# Side-chain replacements in a minibinder against a tail terminator

The target was the tail terminator from *Alkalilimnicola ehrlichii*.

Target sequence: MHARAKIREAVAERLLLVQRVAGNVYETRLHALEGRELPGLTVATGNERSEQYTDDRDMRRELQVQVAVHVRGAHDFDREADSIAAEVESVLMTEPTLGGRLANFYLSETQPDYSGEGERRVGRLAMTFMATYYTYEDAPESIIPTEHEAD

Starting binder sequence: QEEEESEEEEEKEELLRKAELVVEILAEERGGDEADNEAVLRRLRELASNWPANAREFREFLRELRNERSQ

Predicted starting complex, target first:
Amino acid sequence: MHARAKIREAVAERLLLVQRVAGNVYETRLHALEGRELPGLTVATGNERSEQYTDDRDMRRELQVQVAVHVRGAHDFDREADSIAAEVESVLMTEPTLGGRLANFYLSETQPDYSGEGERRVGRLAMTFMATYYTYEDAPESIIPTEHEAD
Amino acid sequence: QEEEESEEEEEKEELLRKAELVVEILAEERGGDEADNEAVLRRLRELASNWPANAREFREFLRELRNERSQ
Repeated sequence: MHARAKIREAVAERLLLVQRVAGNVYETRLHALEGRELPGLTVATGNERSEQYTDDRDMRRELQVQVAVHVRGAHDFDREADSIAAEVESVLMTEPTLGGRLANFYLSETQPDYSGEGERRVGRLAMTFMATYYTYEDAPESIIPTEHEAD
Repeated sequence: QEEEESEEEEEKEELLRKAELVVEILAEERGGDEADNEAVLRRLRELASNWPANAREFREFLRELRNERSQ
């Protein structure tokens, strides 16, 4: 399993602590969340940039981790989505190394998406986190742990 | 009918699996006593053994566990 998939899984597991979605956390979803899945979170990986470090042969990887908040399309859906987003940030930033996997982890962008044509009863708020991790060039499945875990 | 009962059992098992992960995550953050964590898991499994009658109490107990994180 590629390291980026391990990171996606670890983020999804951490998000089980988000009270407002009560365990409605899903990885990589092709279809809109509906019914009992709402409110809920989806976790996907986005673009990744990789560059080789000289001398160490480490690959530095800058990965987008996309957490989308999905809420029912009620009058105050944006207030509900903002409340869930605040909890997502709090849960993830309480332990930003993600168990020593990440050298850096932060929220880069938050984008509301109200333009869905098919289901106007579901609001969506997309949060893009930037995650930095390292692997050896020939071992993309193995995350090199951060020094912060040693302490 | 049997299909509906299978879906309910599948949903319960998934909820229990997620609850066990929450307990493990919280135990790692707090450095809790293994005996205390086992008691919490035993309680969750006990509530799950009488489903759906205990579903509300199960969810309330899990909510309380998550709230302890914010303290």

All structures and outcomes described here were computational predictions, and no affinity was measured.

## Glutamate 29 to isoleucine and arginine 66 to histidine

In the starting binder, the first reference, Glu29 in helix 1 formed a salt bridge with target Arg14. Arg66 in helix 3 hydrogen-bonded to the target's Leu16 backbone and touched its Leu17, Gln19 and Ala22. Replacing both was predicted to destabilize the complex severely. The candidate could not be placed reliably on the target, perhaps because two polar anchors disappeared together.

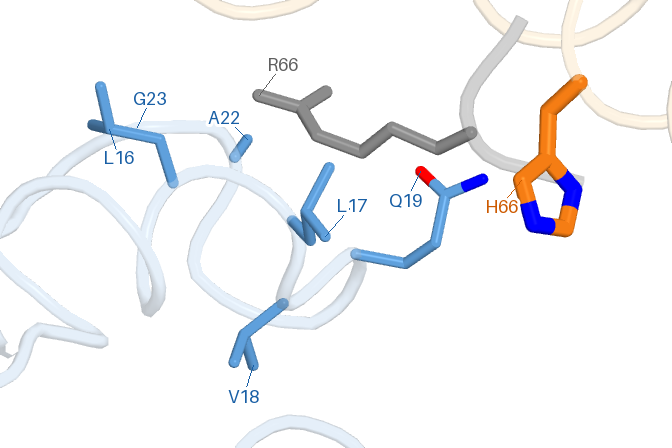
Arginine 66 to histidine, overlaid on the reference pose near target Leu16, Leu17 and Gln19, with the old side chain gray, the new one orange and target residues blue. Throughout, dashed lines are the polar contacts of just the one model drawn; the description keeps to bonds found in a majority of the models.

## Leucine 26 to methionine

Binder Leu26 in helix 1 rested against target Leu17. Its replacement was computed to be unfavorable. Methionine kept the contact, so contacts alone did not explain the loss, although its more flexible chain may cost more to immobilize.

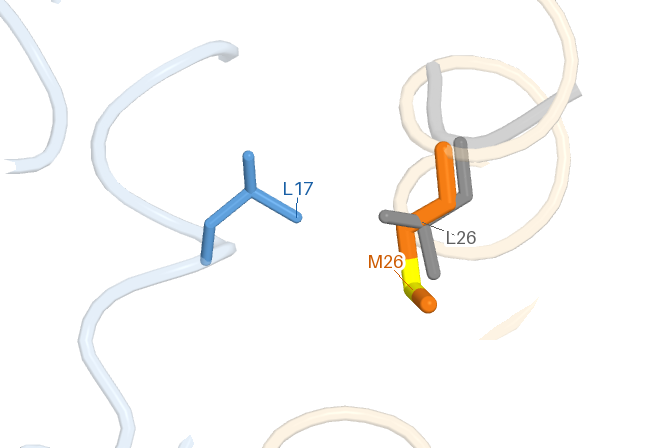
Leucine 26 to methionine beside target Leu17.

## Lysine 18 to arginine and arginine 66 to isoleucine

Binder Lys18 in helix 1 touched target Leu16 and Gly23 and hydrogen-bonded to the latter's backbone, while binder Arg66 engaged target Leu16, Leu17, Gln19 and Ala22. The pair gave a predicted gain, and this candidate became the reference.

Arg18 kept the backbone bond, and Ile66 lay against target Leu17 and Gln19. Binder Arg59 gained hydrogen bonds to target Asn24 and the Ala22 backbone, while binder Arg63 and Asn67 lost theirs to target Gln19. A compact nonpolar residue may suit the surface around Leu17, but neither replacement was tested alone.

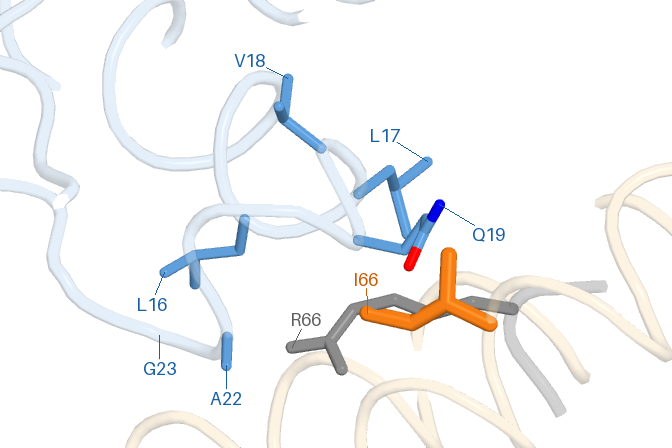
Arginine 66 to isoleucine near target Leu16, Leu17, Gln19 and Ala22.

## Leucine 62 to glutamine

Binder Leu62 in helix 3 contacted target Ala22. Glutamine was predicted to be highly damaging, and no dependable binding arrangement emerged. A polar amide probably fitted poorly against the alanine methyl group, where it would shed water without gaining a bonding partner.

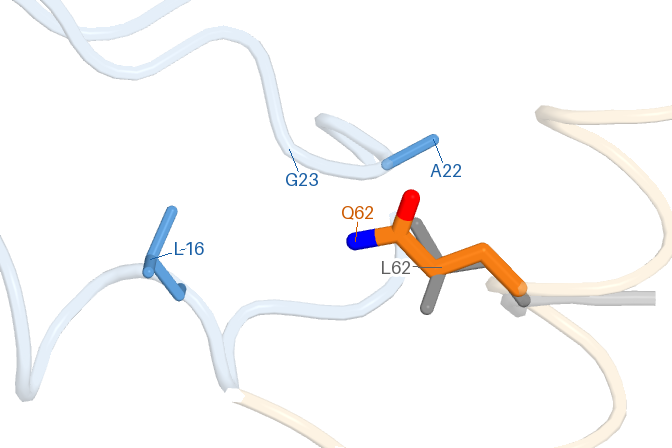
Leucine 62 to glutamine near target Leu16, Ala22 and Gly23.

## Arginine 18 to tryptophan, valine 22 to phenylalanine, glutamate 29 to aspartate and isoleucine 66 to leucine

Binder Arg18 and Val22 both touched target Leu16, with Arg18 also bonded to target Gly23. Glu29 paired with target Arg14, and Ile66 met target Leu17 and Gln19. The combination produced a large predicted loss and left the binder's position uncertain. Two aromatic rings may have crowded Leu16, and the shorter aspartate may have fallen short of Arg14.

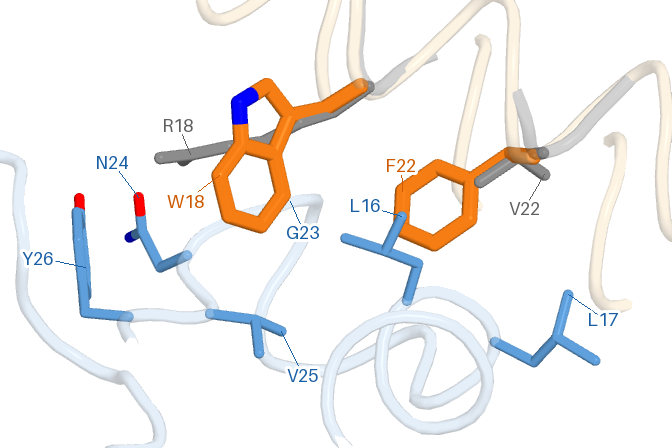
Arginine 18 to tryptophan and valine 22 to phenylalanine, overlaid on the reference pose near target Leu16, Leu17 and Gly23.

## Isoleucine 25 to glutamine, leucine 26 to isoleucine, glutamate 29 to tryptophan and arginine 59 to methionine

Binder Ile25 and Leu26 covered target Leu17, and Ile25 also touched target Glu13. Glu29 paired with target Arg14, while Arg59 bonded to target Ala22 and Asn24. This candidate was computed to be strongly unfavorable. No reliable complex was obtained, plausibly because nonpolar packing and polar anchoring were disrupted at once.

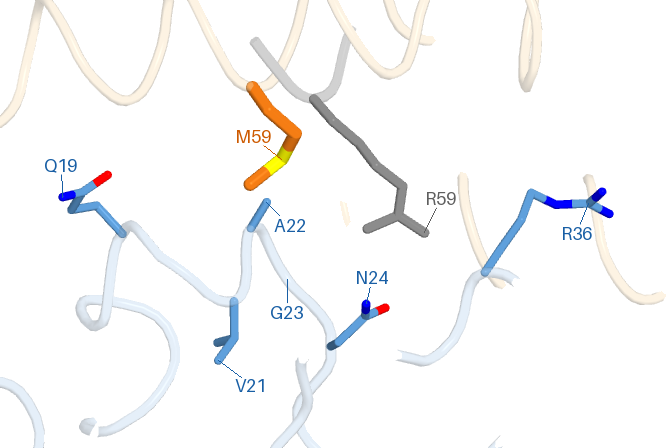
Arginine 59 to methionine, overlaid on the reference pose near target Ala22, Asn24 and Arg36.

## Glutamate 29 to serine

Here binder Glu29, the salt-bridge partner of target Arg14, was replaced alone. The change was predicted to destabilize the complex greatly. Ser29 made no persistent contact, and new packing elsewhere against target Arg36 and Gln19 did not compensate. The charge pair therefore appeared important, and its disruption may have contributed to the earlier losses involving this position.

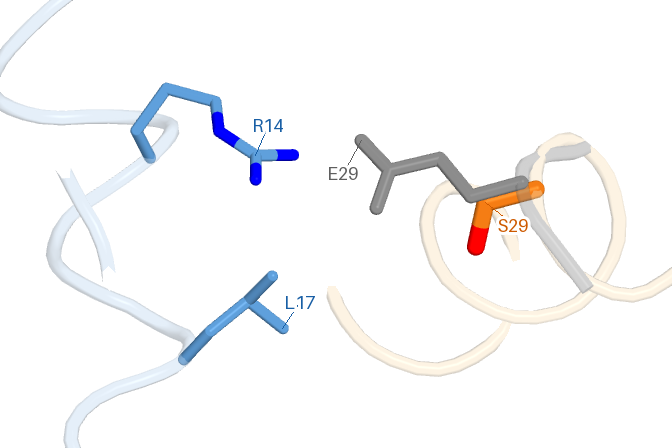
Glutamate 29 to serine beside target Arg14 and Leu17.

## Leucine 21 to isoleucine, arginine 56 to aspartate, glutamate 57 to glycine and leucine 62 to asparagine

Binder Leu21 in helix 1 touched target Glu13 and Leu16. In helix 3, Leu62 touched target Ala22, whereas Arg56 and Glu57 had no lasting target contact. A large predicted loss followed.

Ile21 retained both neighbors, but binder Asn62 and Arg59 lost target Ala22, and binder Ile25 lost target Leu17. The amide at position 62 was a likely contributor, given the glutamine result, though glycine may also have weakened the helix.

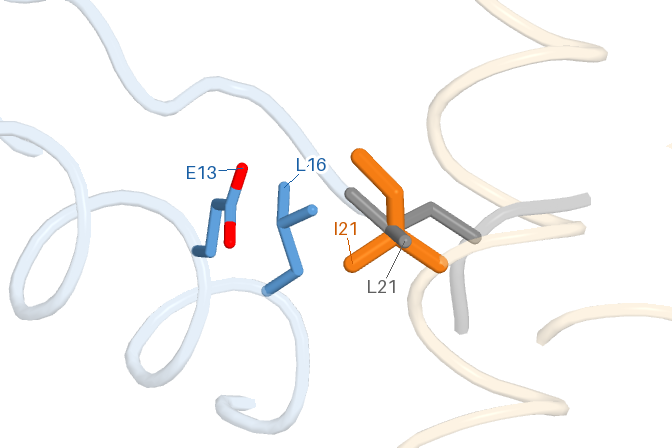
Leucine 21 to isoleucine beside target Glu13 and Leu16.

## Serine 70 to arginine

Ser70, in the binder's C-terminal loop, had no consistent target partner. Arginine was predicted to be advantageous and was carried into the new reference. It formed a salt bridge with the target's Glu87, hydrogen-bonded to its Leu17 backbone and touched its Val91. The long, positively charged side chain apparently reached a site inaccessible to serine.

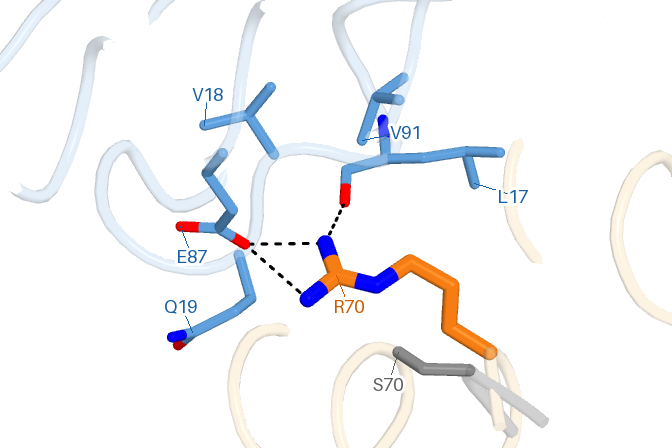
Serine 70 to arginine near target Leu17, Glu87 and Val91.

## Isoleucine 25 to valine and arginine 70 to leucine

Binder Ile25 lay against target Glu13 and Leu17, and Arg70 engaged target Leu17, Glu87 and Val91. Together the replacements were computed to be very unfavorable. Val25 retained only Leu17, which Leu70 merely grazed. Both the lost salt bridge and the reduced packing could have contributed.

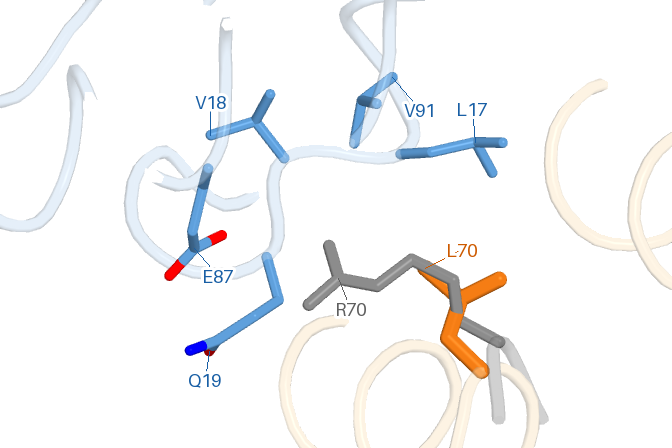
Arginine 70 to leucine near target Leu17, Glu87 and Val91.

## Glutamate 13 to arginine and asparagine 54 to aspartate

Neither binder Glu13 in helix 1 nor binder Asn54 in a loop regularly touched the target. The replacements were predicted to be tolerated, with no clear gain, and the reference was retained. Both new residues also stayed off the interface, which probably explained the indifference to charge.

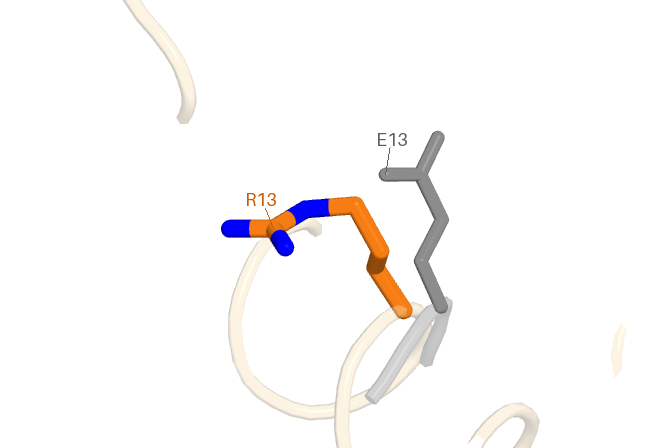
Glutamate 13 to arginine, with no target residue close enough to draw.

## Glutamate 11 to aspartate, arginine 18 to phenylalanine, arginine 59 to isoleucine and leucine 62 to valine

Binder Glu11 in helix 1 formed a salt bridge with target Arg36. Binder Arg18 and Arg59 hydrogen-bonded along the target segment from Ala22 to Val25, and Leu62 touched target Ala22. The predicted loss was large, with no trustworthy placement of the binder. Phenylalanine and isoleucine side chains cannot donate the arginines' hydrogen bonds, which offered one possible explanation.

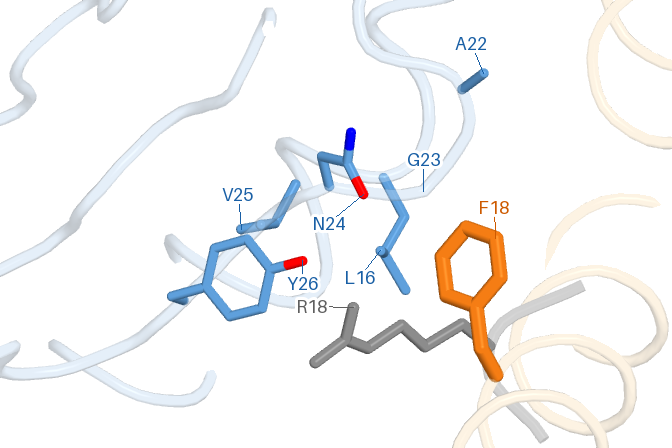
Arginine 18 to phenylalanine, overlaid on the reference pose near target Leu16, Gly23, Val25 and Tyr26.

## Glutamate 5 to arginine, leucine 15 to tyrosine, valine 40 to alanine and leucine 62 to tyrosine

Binder Leu15 in helix 1 touched target Gly23, and Leu62 touched target Ala22. Glu5 in helix 1 and Val40 in helix 2 lacked stable target contacts. The set was predicted to stabilize the complex, and the candidate became the reference.

Tyr15 hydrogen-bonded to target Asn24 and the Arg36 backbone. Tyr62 covered target Ala22 and Gly23 and bonded to the Leu16 backbone, although binder Arg18, Arg59 and Arg70 gave up some hydrogen bonding. The tyrosines, combining a nonpolar ring with a hydroxyl, seemed the likeliest contributors, but neither was tested separately.

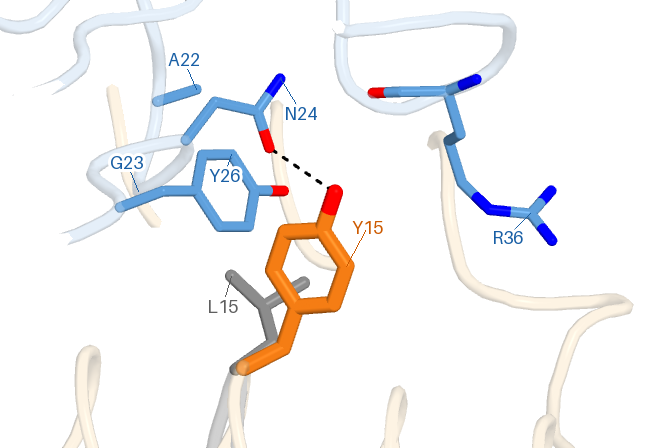
Leucine 15 to tyrosine near target Gly23, Asn24 and Arg36.

## Aspartate 36 to glutamate and arginine 56 to aspartate

Binder Asp36 in helix 2 and Arg56 in helix 3 lay outside the interface. Their replacement was computed to be neutral and was not carried forward. Neither new residue engaged the target, and the result suggested that Asp56 alone had not caused the earlier large loss.

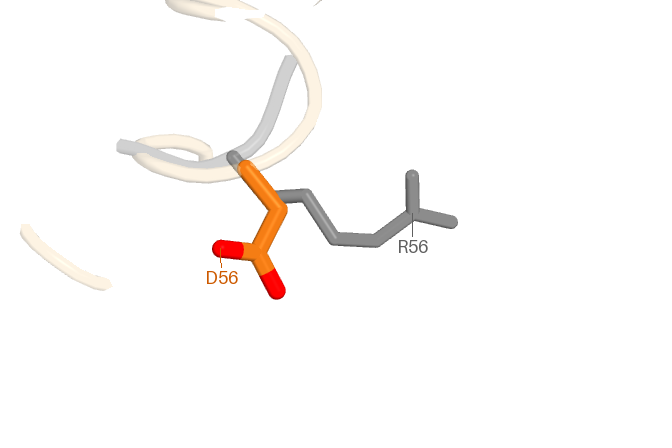
Arginine 56 to aspartate, with no target residue near enough to show.

## Phenylalanine 58 to histidine

Binder Phe58 in helix 3 made no sustained contact with the target. Histidine was predicted to be damaging. The contacts were unchanged and offered no explanation, although a more polar ring might have disturbed the binder's internal packing.

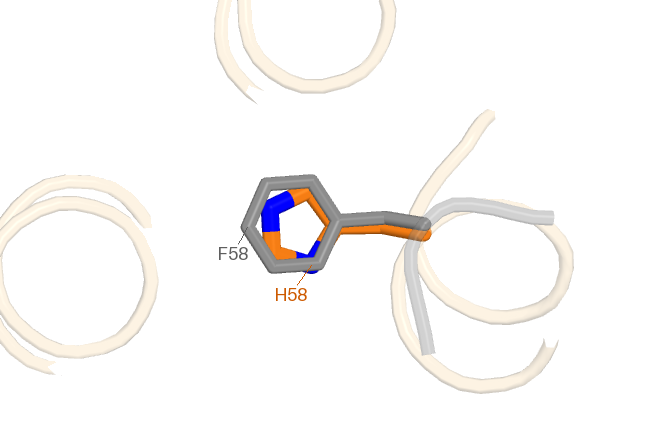
Phenylalanine 58 to histidine, with no target residue close enough to draw.

## Glutamate 11 to glutamine, alanine 55 to tryptophan, arginine 63 to histidine and isoleucine 66 to asparagine

Binder Glu11 paired with target Arg36, which Ala55 in helix 3 also touched. Arg63 met target Gln19 and Ala22, and Ile66 met target Leu17 and Gln19. The candidate was computed to be highly unfavorable, and its binding geometry was unresolved. The missing charge, added bulk near Arg36 and an amide against Leu17 were all possible causes.

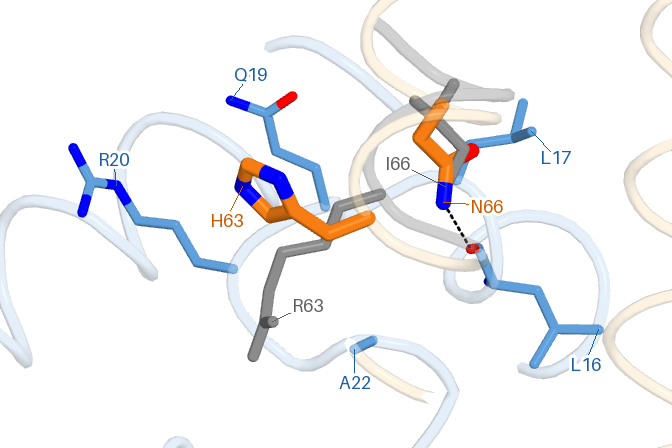
Isoleucine 66 to asparagine and arginine 63 to histidine, overlaid on the reference pose near target Leu17, Gln19 and Ala22.

## The final design and the target's preferences

The best design was the candidate that introduced the two tyrosines. It differed from the start by Arg5, Tyr15, Arg18, Ala40, Tyr62, Ile66 and Arg70, which together gave a large predicted gain and a confidently modelled interface.

Final binder sequence: QEEERSEEEEEKEEYLRRAELVVEILAEERGGDEADNEAALRRLRELASNWPANAREFREFYRELINERRQ

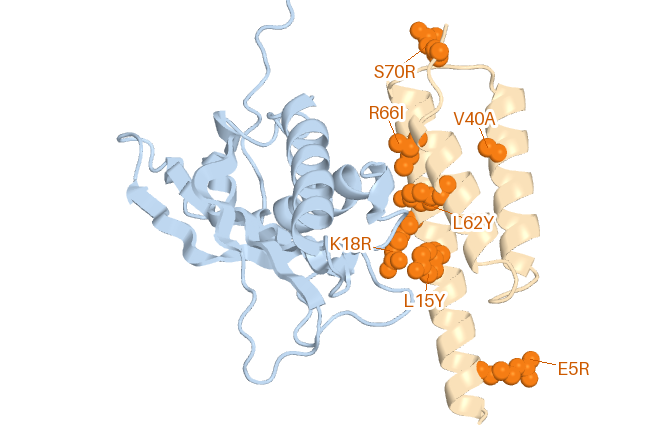
The final complex, with the target pale blue, the binder pale orange and side chains that differ from the start as orange spheres.

The predictions favored nonpolar binder residues at positions 21, 22, 25, 26 and 66 over target Leu16 and Leu17. Glutamates at 11 and 29 flanked this patch and paired with target Arg36 and Arg14, with the clearer evidence for position 29. Around the target loop from Ala22 to Asn24, the favored designs used arginines at 18 and 59 and tyrosines at 15 and 62, side chains able to hydrogen-bond to exposed backbone. Arginine at 70 gave a predicted gain on reaching target Glu87, although it was not among the final model's firm contacts.

Single replacements argued against serine at 29, glutamine at 62, methionine at 26 and histidine at 58. Combined replacements argued, less directly, against nonpolar residues at 18, 59 and 70 and amides facing target Leu17. Charge changes at binder positions 13, 54 and 56, outside the interface, were predicted to be tolerated.